Q: The target is lumazine-binding protein from Pseudomonadota: MSVKVSVDDIDGITEVLNVYMNAAESGTGEEMSAAFHKDATIFGYVGDKLAFNGPIKDLYDWHNSNGPAKNVQSRITNIDIVGTVAHARVEAENWTNFKFSDLFLLLKLDGKWTIVNKVFHLHA

The starting design is an 81-residue minibinder: NPFRPLSKIRKIILDFNFKEGVKALAKENGVSINEKELDALGEKFNKVADKLDASISFEDAMAVVEKQAKKFFEEFKALKQ

Computed backbone of the complex, before any changes:
């Protein structure tokens, strides 16, 4: 049985990315966690240190310690869907004082899209 | 409330912001600073960061970063005379 890409898939991915982006702007780490698989992973450098190196919970903990980024501006710049998997890119500015390029891998699990991996680049 | 040190990730993020602050001050003042010198100032900042309690908000932690960047940059500049 083949799974075809549909408008519903684009909308589902957009919705889950919005859960992430809205939680960054005005929500908690718990609200942010709704966008991610429980075993999701995150990797990225801050300066020359690999600050995020595995468990997605580290992102929720950081967000809770940092608080909402009231002025963050985020845009989905790419969504590419292959059956039940996808990748997406989000550009975020003014996350507190940070600018990020986020790459996401997503999986359609039980009919719902969820993020399973985030890899980011922090712009100087 | 018992003392709880900052997590490794929080210290990395504050160290990054400290070094960016020092580099900005160096540029503003026309003072050169290389990576070894910047790392040495970062080590001084890390000793300050080790004394911060985990309950500190990011806003308050960034206020500490800014204050320490100014302090350690002025000390560094004075030695370069």
């Amino acid at each position: 049985m083949s799974v075809k890409v549909s408008v519903d898939d684009i909308d589902g991915i957009t919705e889950v990315l919005n859960v992430y982006m809205n939680a960054a702007e005005s929500g908690t780490g718990e609200e942010m966690s709704a966008a991610f698989h429980k075993d999701a992973t995150i990797f990225g450098y801050v300066g020359d240190k690999l600050a995020f190196n595995g468990p997605i919970k580290d992102l929720y903990d950081w967000h809770n310690s940092n608080g909402p980024a009231k002025n963050v501006q985020s845009r989905i710049t790419n969504i590419d869907i292959v059956g039940t998997v996808a990748h997406a890119r989000v550009e975020a500015e003014n996350w507190t004082n940070f600018k990020f390029s986020d790459l996401f891998l997503l999986l359609k699990l039980d009919g719902k899209w969820t993020i399973v991996n985030k890899v980011f680049h922090l712009h100087a | 409330n018992p003392f709880r040190p900052l997590s490794k990730i929080r210290k990395i993020i504050l160290d990054f912001n400290f070094k960016e602050g020092v580099k900005a001050l160096a540029k503003e003042n026309g003072v050169s600073i290389n990576e070894k010198e910047l790392d040495a100032l970062g080590e001084k900042f890390n000793k300050v960061a080790d004394k911060l309690d985990a309950s500190i908000s990011f806003e308050d932690a960034m206020a500490v970063v800014e204050k320490q960047a100014k302090k350690f940059f002025e000390e560094f500049k004075a030695l370069k005379q």

A: Nothing here is measured; the structures and the effects on binding are all computed predictions.

Q: The first step is I13F. In the binder's first helix, I13 rests against target V46, W62 and F98. Does the variant gain or lose affinity?

A: It is predicted to gain a great deal, and becomes the current lead. F13 keeps those contacts and adds target F52 and F100. The larger ring probably fills this aromatic pocket more completely than isoleucine does.

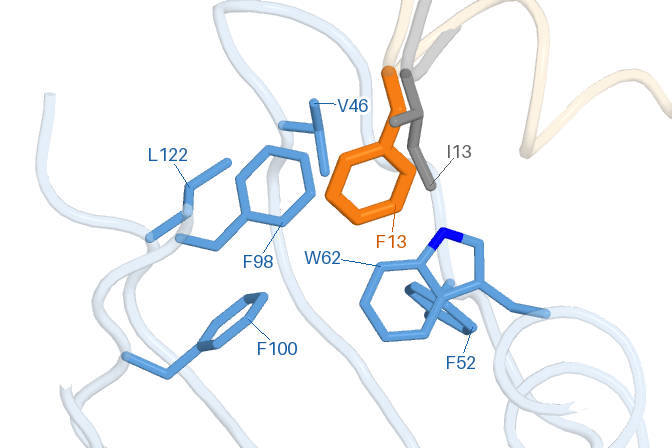
I13F, with the old side chain in gray, the new one in orange, and target V46, F52, W62, F98 and F100 in blue. Each close-up shows one of several predicted models, with close polar atoms joined by dashes; the description keeps to bonds found in a majority of the models.

Q: Binder I9 touches target A51, F52, D58 and W62, while binder F16, further along the helix, touches target V46, G47 and L122. Does I9L+F16W strengthen binding?

A: No, predicted binding stays about the same, so neither mutation is kept. L9 has the same partners as isoleucine. W16 trades target G47 for F98 and A124, while binder F13 loses target F100. The gains and losses may cancel.

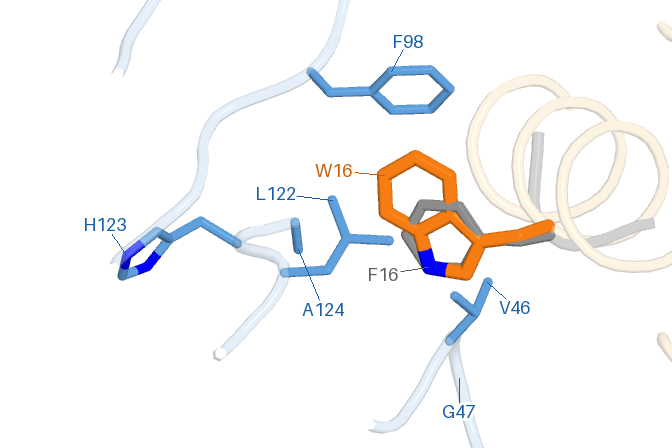
F16W beside target V46, G47, F98, L122 and A124.

Q: Does I9L+F16Y, replacing the same two residues, bring stronger binding than the current lead?

A: No, modelled binding weakens. Y16 keeps the old contacts and adds target F98, and binder F13 again loses target F100. Since both variants carry I9L, tyrosine seems less suitable than tryptophan, perhaps because its hydroxyl is costly to bury.

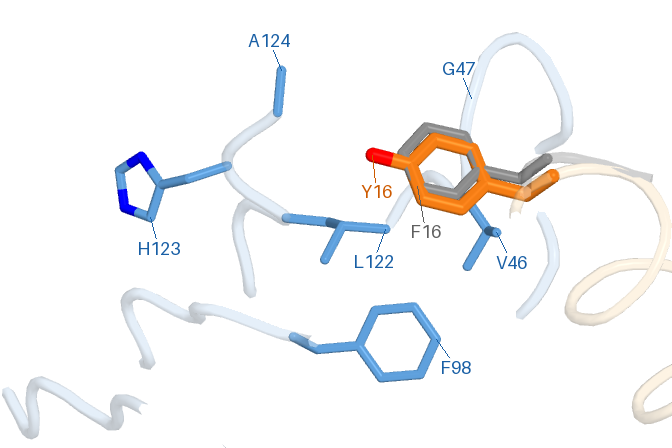
F16Y beside target V46, G47, F98 and L122.

Q: F16M puts a flexible chain where the ring meets target V46, G47 and L122. Is it worth pursuing?

A: No, it is expected to bind worse. M16 reaches all those residues and target F98 too, so the contacts alone don't explain the drop. A rigid, flat ring may cover this surface better.

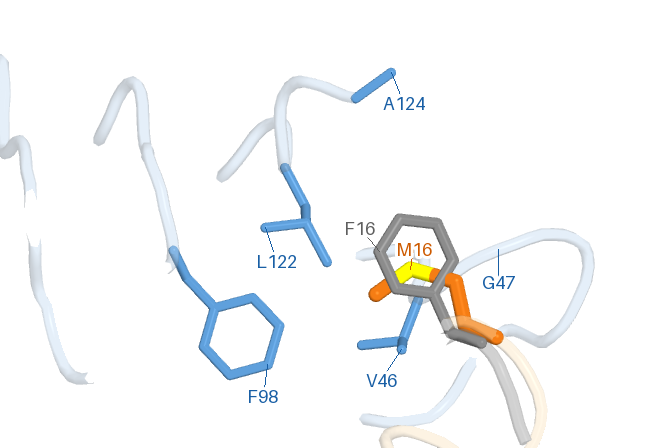
F16M with target V46, G47, F98 and L122.

Q: Binder I12 lies against target V46, K49 and A51, next to binder F13 in the aromatic pocket. Does I12V+F13L show enhanced affinity?

A: No, predicted affinity is greatly diminished. The binder cannot be placed reliably on the target, so its new contacts are unknown. Shrinking both side chains probably removes central packing, though the blame cannot be divided between them.

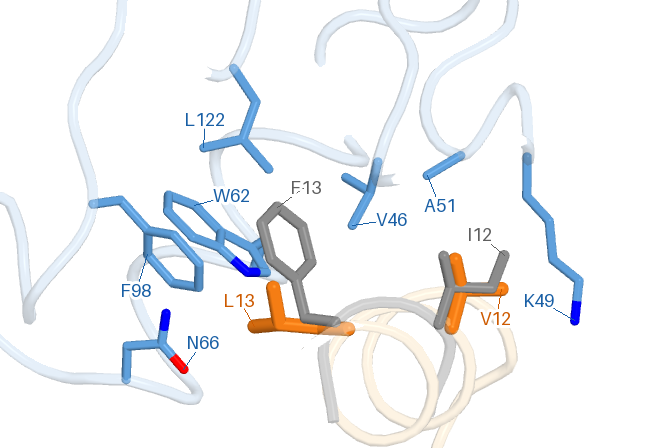
I12V+F13L with target V46, K49, A51, W62 and F98.

Q: In the binder's third helix, F58 meets target N66, T96, N97 and F98. Does F58H gain or lose affinity?

A: Neither, by prediction, and the current lead stands. H58 still touches target N66 and T96, and forms hydrogen bonds to the T96 backbone and to N97. These may only repay the lost packing and the cost of displacing water.

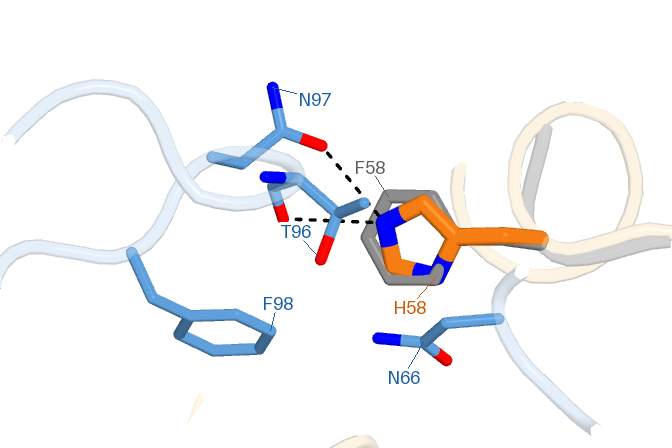
F58H near target N66, T96, N97 and F98.

Q: F13S replaces the ring that contacts target V46, F52, W62, F98 and F100. Does it strengthen binding?

A: No, computed binding gets weaker. S13 only grazes target V46 and W62, and binder F58 loses target N97 and F98. A small polar side chain presumably leaves the hydrophobic pocket mostly empty.

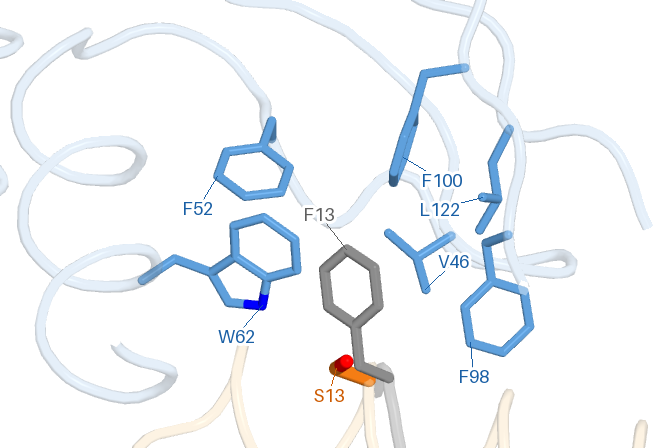
F13S among target V46, F52, W62, F98 and F100.

Q: F13K+F16V changes both the pocket residue and the ring lying on target V46, G47 and L122. Does stronger binding result?

A: No, predicted binding weakens sharply, and no trustworthy bound arrangement emerges. Lysine would bring a charge into a hydrophobic pocket, and valine has much less reach than phenylalanine. Either or both could be responsible.

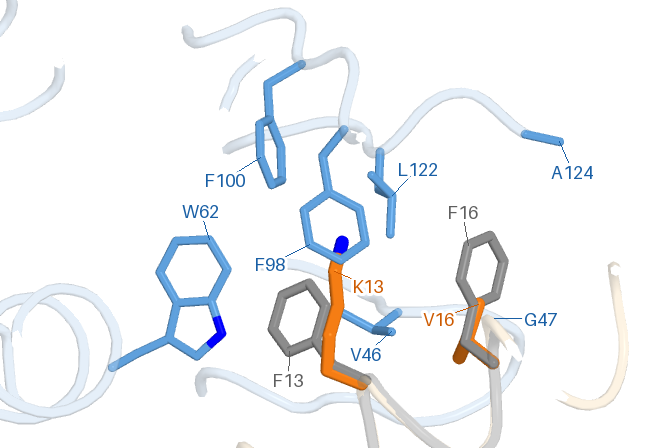
F13K+F16V laid onto the earlier design's pose, with target V46, G47, W62, F98, F100 and L122.

Q: In the first helix, binder R10 leans on target S65 and forms a hydrogen bond with it. Is R10L worth pursuing?

A: No, it is predicted to bind worse. L10 loses target S65 and merely brushes N66. A leucine side chain cannot form hydrogen bonds, which probably makes it a poor match for this polar edge.

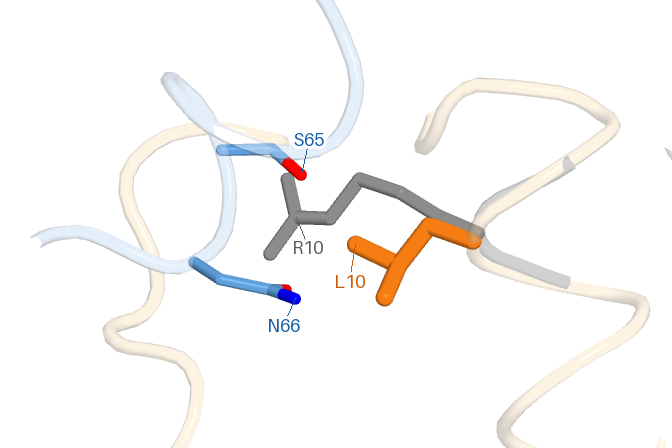
R10L near target S65 and N66.

Q: Binder E20, also in the first helix, makes only glancing contact with target A124. Does E20Q show enhanced affinity over the current lead?

A: No, modelled affinity is comparable, and the mutation is dropped. Q20 skims target A124 just as lightly, so the charge at this peripheral position seems to matter little.

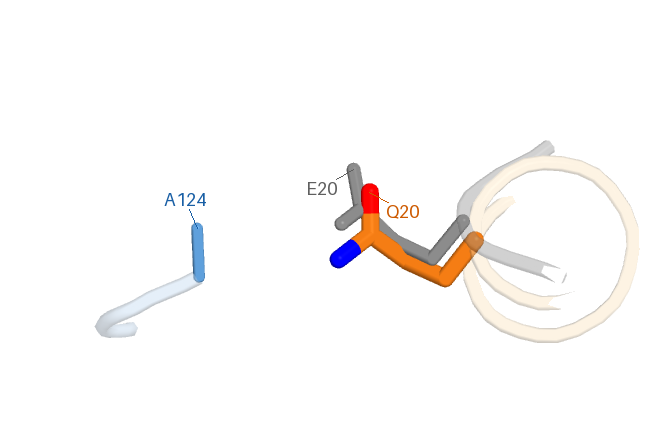
E20Q near target A124.

Q: Binder I9 sits on target A51, F52, D58 and W62, beside the pocket holding binder F13. Does I9R+F13W gain or lose affinity?

A: It is expected to lose affinity. R9 makes a salt bridge with target D58 and a hydrogen bond to the A51 backbone, but leaves W62. W13 exchanges target F52 for T96. Tryptophan may be too bulky, or arginine may sacrifice useful hydrophobic packing; this step cannot separate the two.

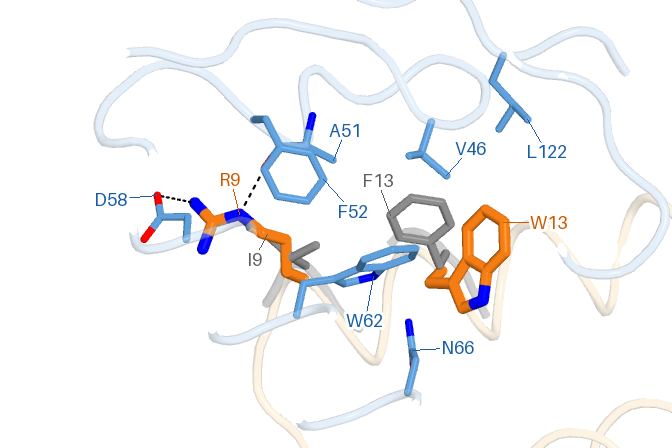
I9R+F13W with target V46, A51, F52, D58 and W62.

Q: F16I puts a branched side chain in place of the ring on target V46, G47 and L122. Does it strengthen binding?

A: No, predicted binding gets much weaker. I16 retains only target V46, and binder F58 loses target N97 and F98. Isoleucine is short and branches close to the backbone, so it probably cannot span the patch as the rings and methionine do.

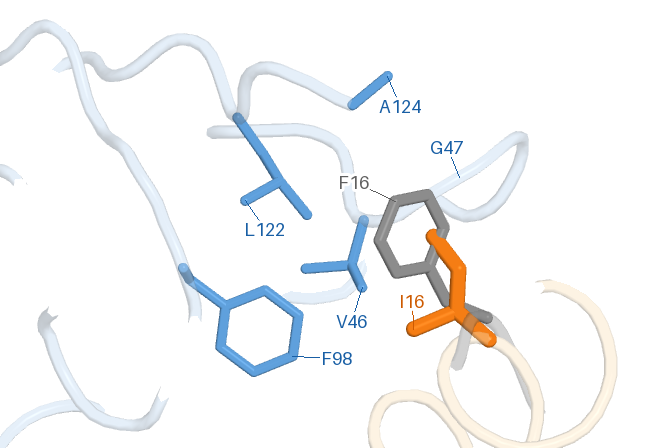
F16I with target V46, G47, F98 and L122.

Q: Does F58N, at the ring touching target N66, T96, N97 and F98, bring stronger binding?

A: No, computed binding matches the current lead, which stays. N58 keeps only target N66. Elsewhere, binder F16 picks up target F98, and binder N17 forms a hydrogen bond to target N97. Either these compensate, or the ring at 58 contributes little.

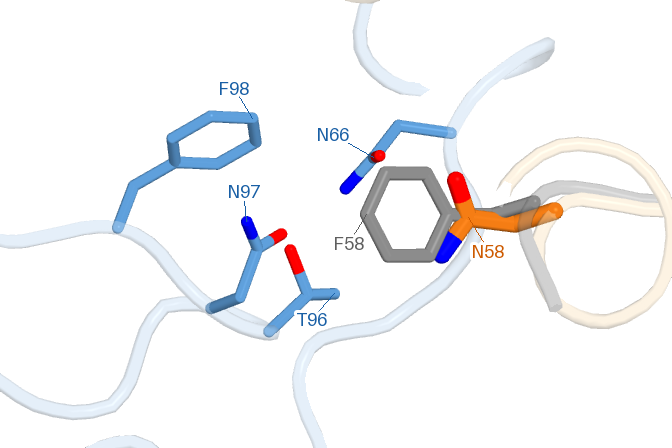
F58N near target N66, T96, N97 and F98.

Q: Binder D15 in the first helix and E35 in the second have no consistent contact with the target. Is D15E+E35K worth pursuing?

A: Yes, it is predicted to bind better, and both mutations join I13F in the current lead. E15 forms a salt bridge with target K49, and K35 forms one with target D48. Glutamate's extra length and the charge reversal at 35 plausibly allow these pairings, but neither mutation can be credited alone. Binder F16 also gains target F98, and binder N17 gains a hydrogen bond to target N97.

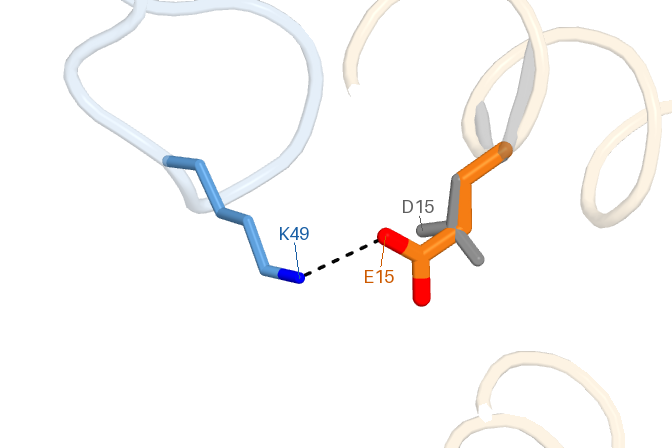
D15E beside target K49.

Q: In this lead, binder R10 touches target S65, and binder F58 touches target N66 and T96. Does R10P+F58Y show enhanced affinity?

A: No, modelled affinity is diminished. P10 hardly reaches target W62 and S65, while Y58 rests on target T96 and forms a hydrogen bond to N97. Proline is the likelier cause, since it can distort a helix and position 58 tolerates other changes, but that is an inference.

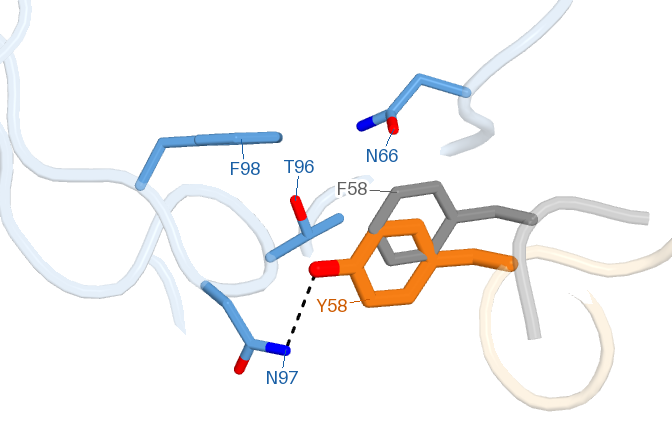
F58Y near target N66, T96, N97 and F98.

Q: Binder E20 skims target A124, and binder F58 lies on target N66 and T96. Does E20N+F58L gain or lose affinity?

A: Neither gain nor loss is predicted, so the current lead is unchanged. N20 has no lasting target contact, while L58 keeps the ring's partners. An aromatic side chain appears unnecessary at 58.

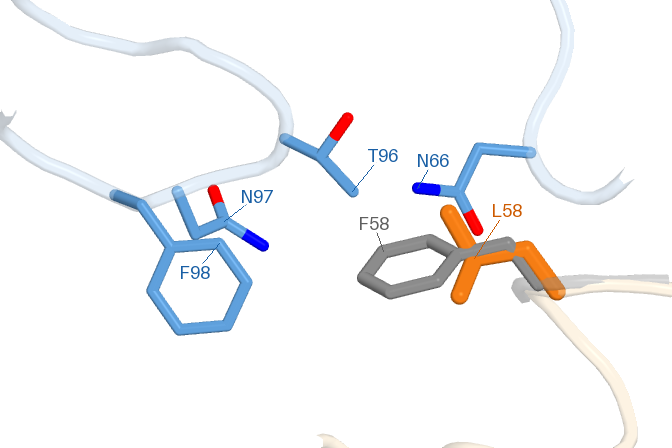
F58L near target N66, T96, N97 and F98.

Q: Binder N17, in the first helix, touches target F98 and has that hydrogen bond to N97. Does N17A strengthen binding?

A: No, expected binding stays about the same, and asparagine is retained. A17 loses the hydrogen bond but still meets target F98, while binder F13 gains target L122 and binder E20 settles against target A124. The bond may be worth little, or the new packing may offset its loss.

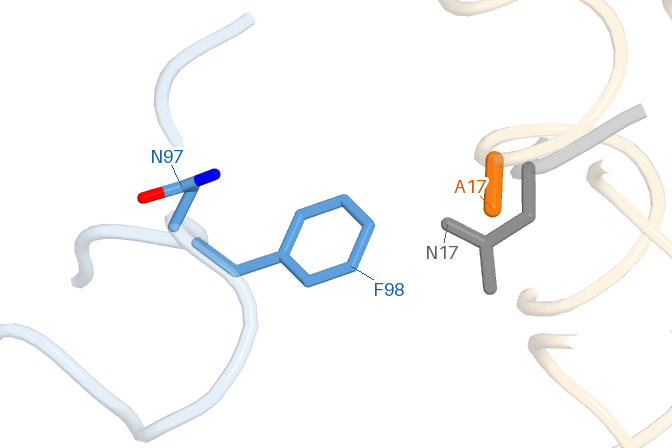
N17A beside target N97 and F98.

Q: Which design ranks best overall?

A: The one carrying I13F+D15E+E35K. It is predicted to bind far better than the start, with a confidently modelled interface. Its sequence is: NPFRPLSKIRKIFLEFNFKEGVKALAKENGVSINKKELDALGEKFNKVADKLDASISFEDAMAVVEKQAKKFFEEFKALKQ

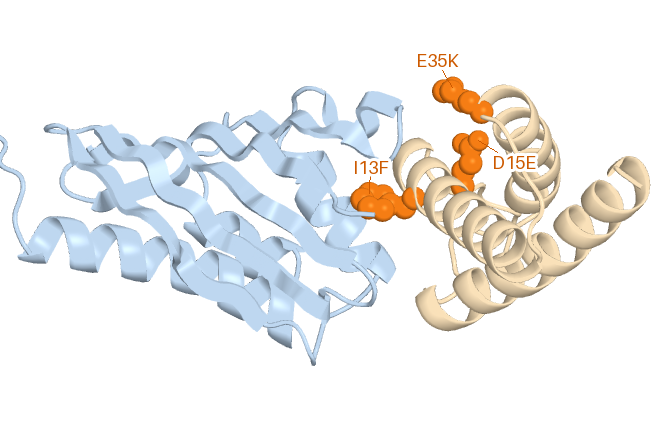
The whole final complex, with the target in pale blue, the binder in pale orange, and the side chains that differ from the start as orange spheres.

Q: What does this target want from a binder?

A: The predictions favor a hydrophobic face on the first helix, centered on binder F13 and F16. Position 13 does best with phenylalanine in the pocket of target V46, F52, W62, F98 and F100. Position 16 favors a largely nonpolar ring spanning target V46 and L122: phenylalanine, or tryptophan at least alongside I9L. Binder I9 and I12 extend this face toward target A51.

Around that core, the predictions favor polar partners: binder R10 at target S65, and binder E15 and K35, taken together, opposite target K49 and D48. Binder D39 also lies near target D48, a possible repulsion that remains untested. Binder positions 17, 20 and 58 look tolerant, and extra hydrogen bonds from 58 bring no evident benefit.

The predictions argue against a small or aliphatic residue at 13, isoleucine or methionine at 16, and leucine at 10. Lysine or tryptophan at 13, tyrosine or valine at 16, and proline at 10 also look unfavorable, though each is seen only alongside another mutation.